# Changing a nanobody's side chains against a nucleotidyltransferase domain

The target is a polymerase beta nucleotidyltransferase domain-containing protein from uncultured Candidatus Thioglobus sp.

Target sequence: MRISPEMRQYFKSACQNVEDKAFLFGSRANDSKRGGDIDVFILSNKHYDSDTVRTIRAKFMQKFGWQKLDLINWTFDEKNTFKDLVMDEAIEL

Starting nanobody, numbered sequentially along its chain: QVQLVETGGGSVQAGDSLTLSCAASERIEGLDSMGWYRQVPGKEREPVAALIIVVDSTNYADSVEGRFTISRDNAKNTMYLRMSSLKPEDTAVYYCAAEVEISRGRYYDYWGQGTQVTVSS

All structures and binding outcomes here are computed predictions, and none comes from an experiment.

## I52M+N59Y

I52M+N59Y ranks far worse than the starting design, which remains the reference, the best design so far. In the binder's CDR2, I52 rests against the target's helical A58, M61 and Q62, while N59 touches target G65 and hydrogen-bonds to the backbone of W66. The candidate has no reliable pose, so a poor fit of the longer side chains is only a guess.

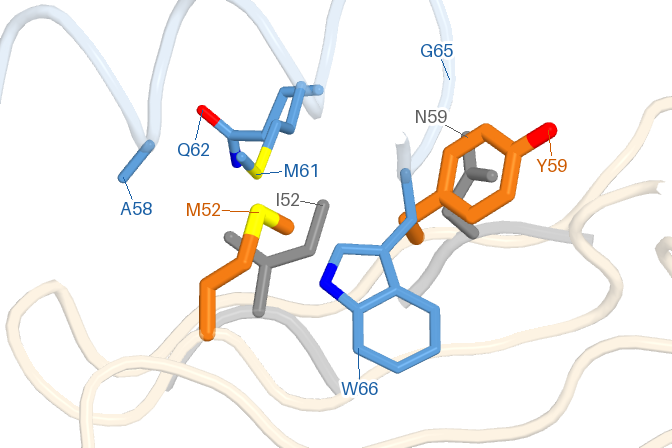
I52M and N59Y near target A58, M61, Q62, G65 and W66, with old side chains gray, new ones orange and target residues blue. Throughout, dashed lines are the polar contacts of just the one model drawn; the text goes by what most predictions agree on, which may be fewer bonds.

## N59H+E99R

The candidate with N59H+E99R underperforms badly in silico. H59 still touches target G65 but loses the backbone hydrogen bond to W66. In CDR3, E99 forms salt bridges with target R57 and K68, whereas R99 merely lies against W66. Binder D32 also loses its salt bridge to target R54. Placing a positive charge beside basic residues is a likely cause, though the changes are not separated.

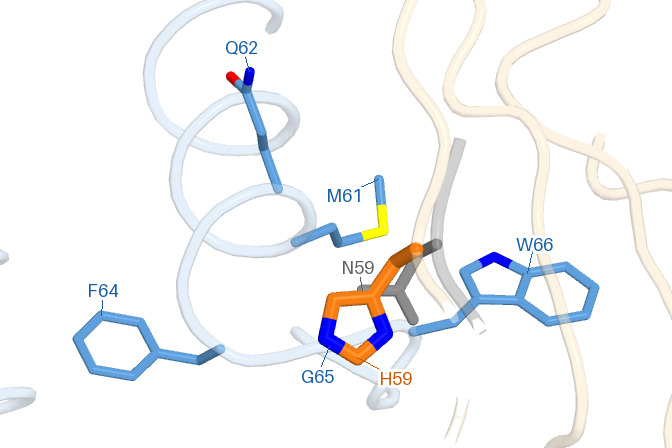
N59H beside target M61, Q62, G65 and W66.

## L31E+I52K

With L31E+I52K, the design ranks much worse. Binder L31, in CDR1, hydrogen-bonds to target R54 through its backbone, which glutamate could also do in principle. Lysine at 52 brings a charge to the largely nonpolar patch at target A58 and M61. That seems the greater liability, but no dependable pose emerges to confirm it.

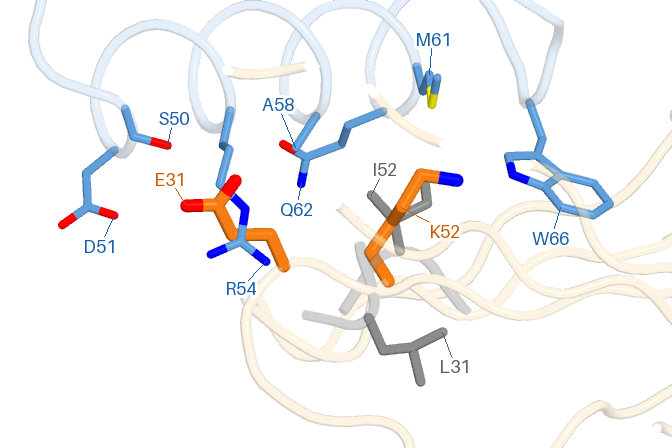
L31E and I52K overlaid on the reference pose, near target R54, A58, M61 and Q62.

## S33N+Y107F

S33N+Y107F underperforms the reference in silico. In CDR1, N33 stays against target W66 but lacks serine's hydrogen bond to it. In CDR3, F107 lies against target R57 just as tyrosine does. The lost bond is the visible difference, although the missing tyrosine hydroxyl could also matter.

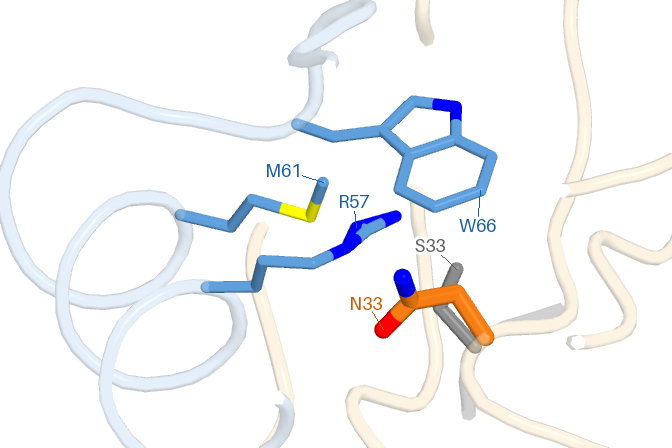
S33N among target R57, M61 and W66.

## S33N+E101M

Pairing S33N with E101M leaves the ranking about level. N33 again gives up the hydrogen bond to target W66. In CDR3, M101 retains contact with target R54 but loses glutamate's salt bridge to it and hydrogen bond to S50. These polar contacts may be dispensable, or one change may offset the other. The result casts some suspicion on Y107F in the previous candidate.

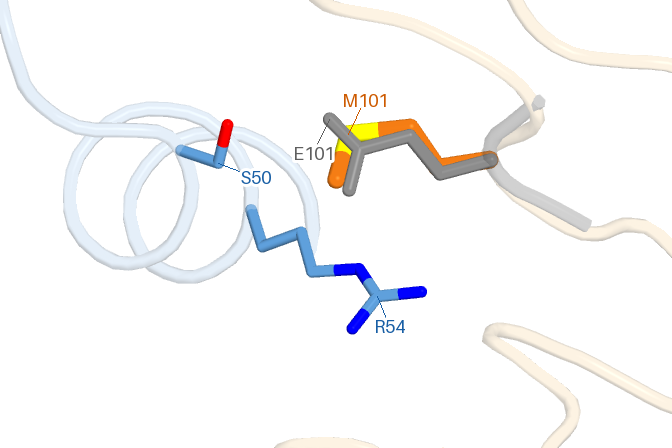
E101M next to target S50 and R54.

## S57D

S57D makes little difference to the ranking. Like serine, aspartate at this CDR2 position touches target Q62 and hydrogen-bonds to it, so either small polar side chain seems adequate. A hydrogen bond appears between binder Y107 and target R57 without a clear benefit, and the change is not kept.

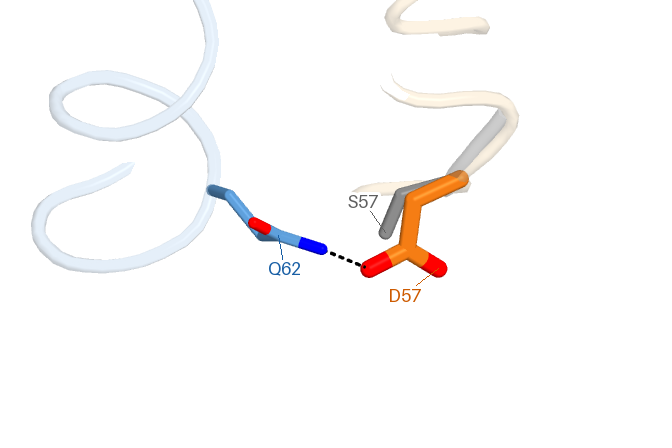
S57D beside target Q62.

## R104G

On its own, R104G ranks about the same as the reference. The CDR3 arginine touches target H47 and hydrogen-bonds to the side chain and backbone of N73, while glycine only grazes I72. Exposed, flexible side chains can form bonds that scarcely repay the cost of ordering them, which may apply here. The starting design remains the reference.

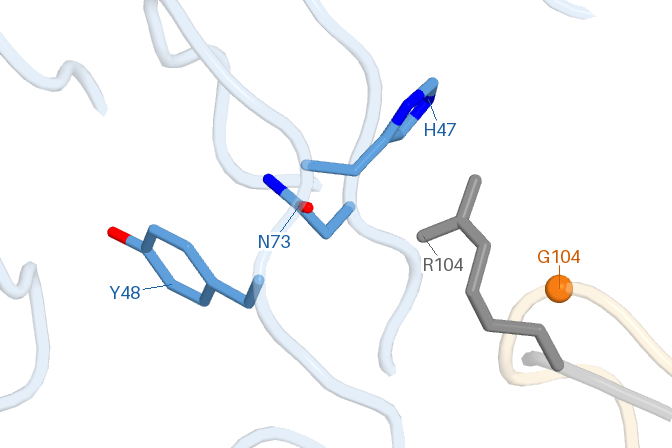
R104G near target H47, Y48 and N73.

## D32Y+G35A

The CDR1 pair D32Y+G35A ranks worse. Y32 trades aspartate's salt bridges with target R54 and R57 for contact with R57, A58 and M61 and hydrogen bonds to the helix backbone. A35 makes no lasting target contact, and binder S33 loses its hold on target W66. The ring's new contacts may not compensate for the lost charge and the disturbance next door.

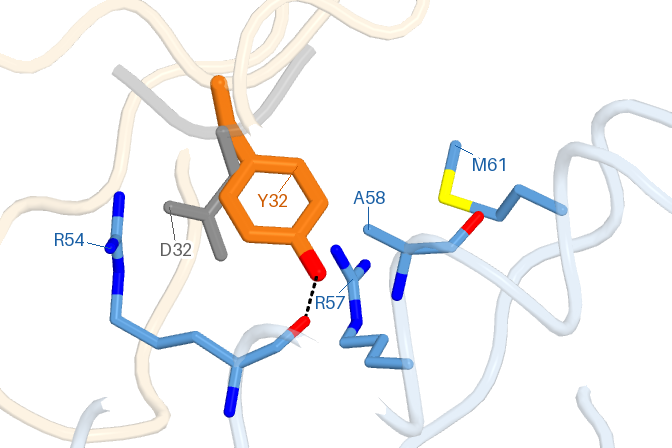
D32Y among target R54, R57, A58 and M61.

## V55I+E101L

V55I+E101L outperforms the starting design in silico and becomes the reference. In CDR2, the longer I55 preserves contact with target A58 and Q62 and also reaches K59. L101 lies against target R54 without glutamate's polar bonds. Binder N59 and Y107 gain hydrogen bonds to the target's M61 backbone and R57, respectively. Lysine and arginine have long hydrocarbon stems, so nonpolar packing along the helix plausibly helps, but neither change can be credited alone.

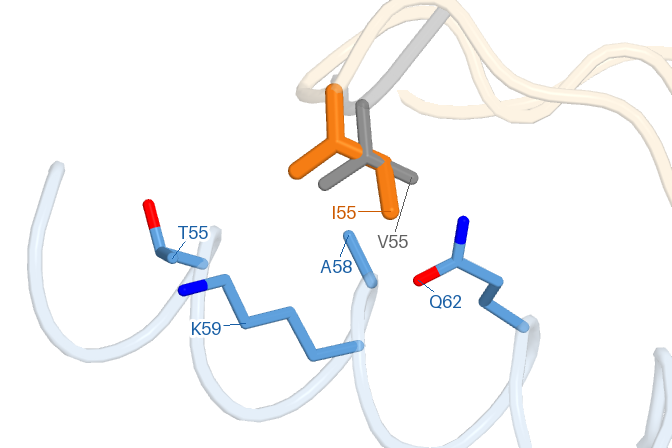
V55I beside target T55, A58, K59 and Q62.

## S33E+Y107N

Adding S33E+Y107N makes the design rank far worse. E33 keeps a hydrogen bond to target W66 and gains a salt bridge with R57. N107 abandons tyrosine's packing and hydrogen bond with R57, bonding instead to target D70 and the L69 backbone. The new polar contacts may be a poor substitute for an aromatic ring against arginine.

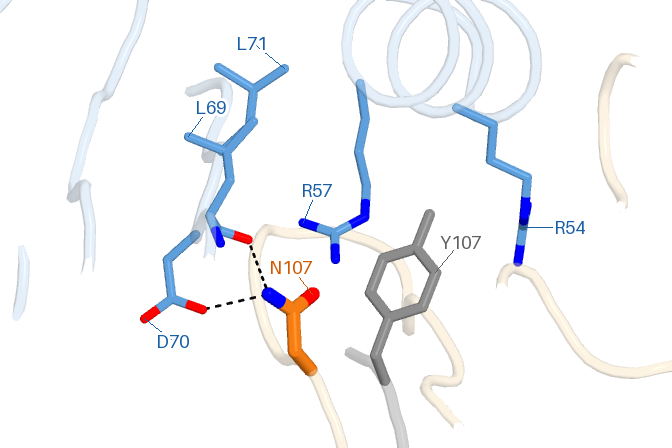
Y107N near target R54, R57, L69 and D70.

## S57G+Y107F

The S57G+Y107F candidate underperforms in silico. G57 loses the hydrogen bond to target Q62 and hardly reaches it, while F107 stays against target R57 but cannot hydrogen-bond to it. Both candidates containing Y107F rank worse, which suggests that the hydroxyl is useful, though neither isolates it.

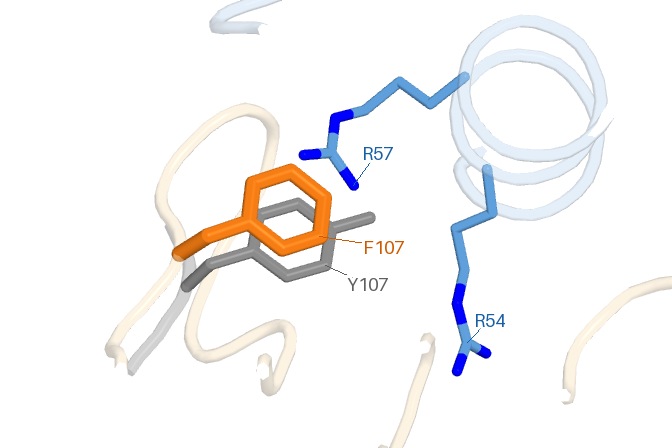
Y107F beside target R54 and R57.

## G105Y

G105Y ranks better and is carried forward in the new reference. Glycine at this CDR3 position has no persistent target contact. Tyrosine settles against target V53 on the helix and I72 and N73 on a strand, and hydrogen-bonds to the N73 backbone. This single change earns the credit, probably by covering unused surface while anchoring a polar group.

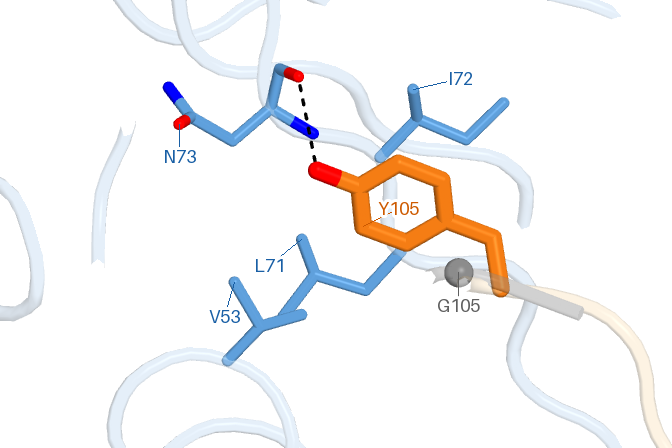
G105Y against target V53, L71, I72 and N73.

## D32R+Y105F

In silico, D32R+Y105F underperforms by a wide margin. In the reference, binder D32 pairs with target R54, and arginine would turn that attraction into repulsion. F105 retains the ring but lacks a hydroxyl to offer the target's N73 backbone. The charge reversal seems the harsher change, but the pose is too uncertain to assign blame.

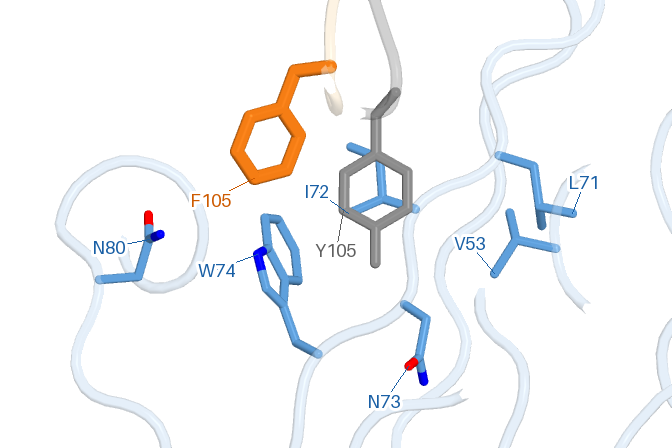
Y105F near target V53, L71, I72 and N73.

## I55D+S57Q

The ranking is far worse with I55D+S57Q, and no trustworthy pose is found. Aspartate removes the nonpolar side chain that lies against target A58, K59 and Q62, and glutamine lengthens the hydrogen-bonding partner of Q62. Although K59 is positive, this site may favor packing over an opposite charge.

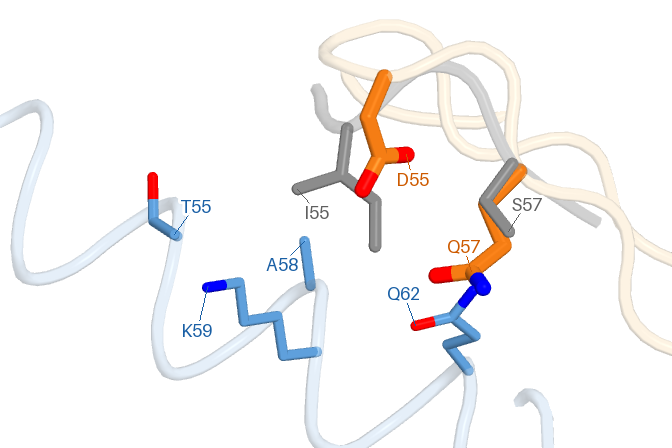
I55D and S57Q overlaid on the reference pose, beside target A58, K59 and Q62.

## S33V+D109W

S33V+D109W outperforms the reference in silico and replaces it. V33 keeps contact with target W66 without serine's hydrogen bond. In CDR3, W109 exchanges a salt bridge with target K68 for packing against K68 and W66.

The surroundings adjust too. Binder A97 now touches W66, E99 hydrogen-bonds to it, and framework Y37 bonds to its backbone, while N59 loses its hold on target G65 and W66. Closer enclosure of the target's tryptophan may explain the pair's gain.

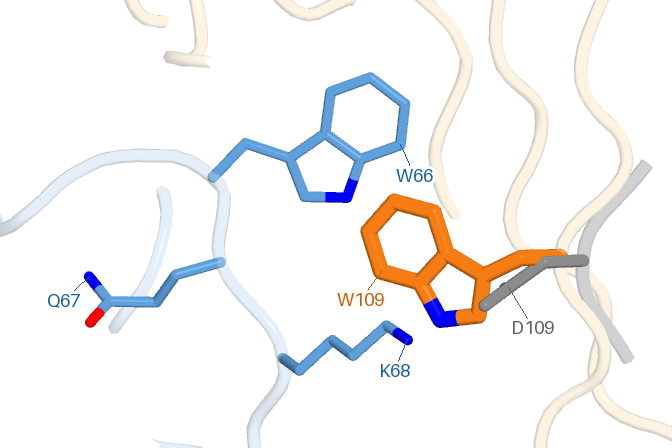
D109W beside target W66, Q67 and K68.

## Y105G+W109D

Reverting with Y105G+W109D ranks worse, so the reference stands. G105 vacates the target patch at V53, I72 and N73. D109 recovers the salt bridge with target K68 but gives up tryptophan's packing, and binder Y37 loses its bond to the W66 backbone. This supports keeping the rings, without showing the separate worth of W109.

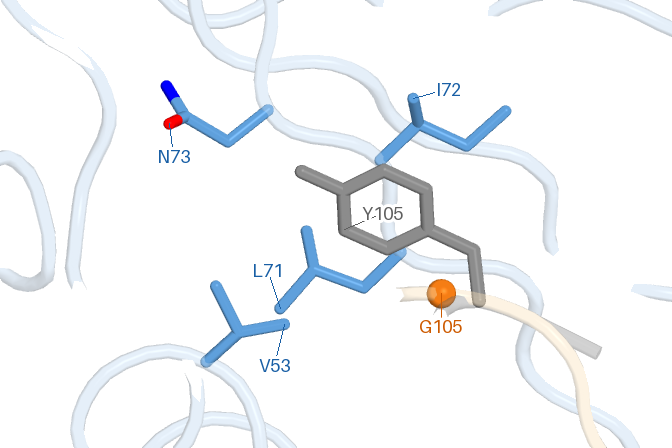
Y105G near target V53, L71, I72 and N73.

## V33E+I52L

V33E+I52L ranks roughly level with the reference and is not adopted. E33 forms a salt bridge with target R57 and touches M61 and W66. L52 holds on to target M61 and Q62 but loses A58, so gains and losses may cancel. Tolerance of E33 here points toward Y107N as the earlier problem in S33E+Y107N, though the backgrounds differ.

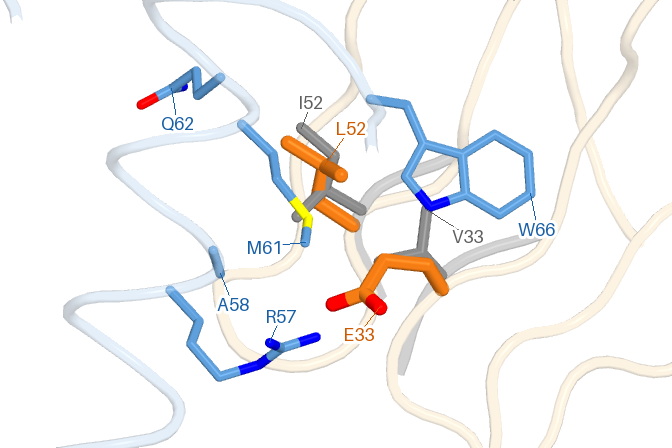
V33E and I52L among target R57, A58, M61, Q62 and W66.

## The final design

The best design carries S33V+V55I+E101L+G105Y+D109W. It ranks far better than the start, and its interface is predicted with confidence.

Final sequence: QVQLVETGGGSVQAGDSLTLSCAASERIEGLDVMGWYRQVPGKEREPVAALIIVIDSTNYADSVEGRFTISRDNAKNTMYLRMSSLKPEDTAVYYCAAEVLISRYRYYWYWGQGTQVTVSS

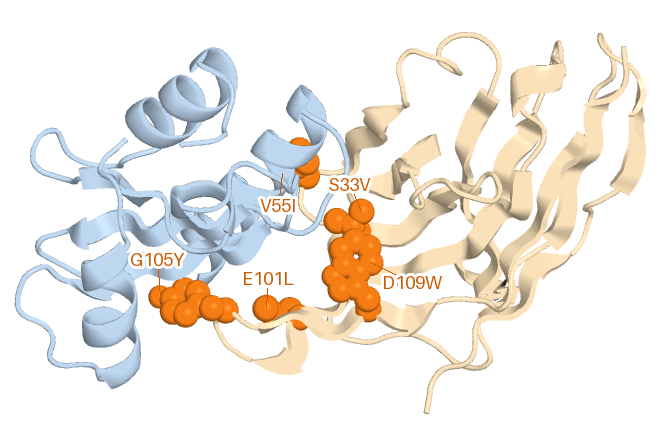
The final complex, with the target pale blue, the binder pale orange and side chains that differ from the start as orange spheres.

## What this target wants from a binder

The predictions favor nonpolar and aromatic packing, supported by well-placed acids. Target W66 is surrounded by binder V33, Y37, P47, A50, A97, E99 and W109. The target helix from R54 to Q62 suits aliphatic side chains at binder 52, 54, 55 and 101, with a small polar residue at 57 for Q62 and asparagine at 59 for the backbone. Tyrosine is favored at binder 105, covering target V53, I72 and N73, and at 107, against R57.

Binder D32 and E99 appear worth keeping opposite target R54 and R57. The salt bridges from binder 101 and 109 seem replaceable by packing, position 33 accepts varied chemistry, and the R104 side chain looks dispensable in the starting design.

Although the evidence comes from paired changes, the predictions argue against positive charge at binder 32 or 99, charge at 52 or 55, larger rings at 59, and removing the ring or hydroxyl at 105 or 107.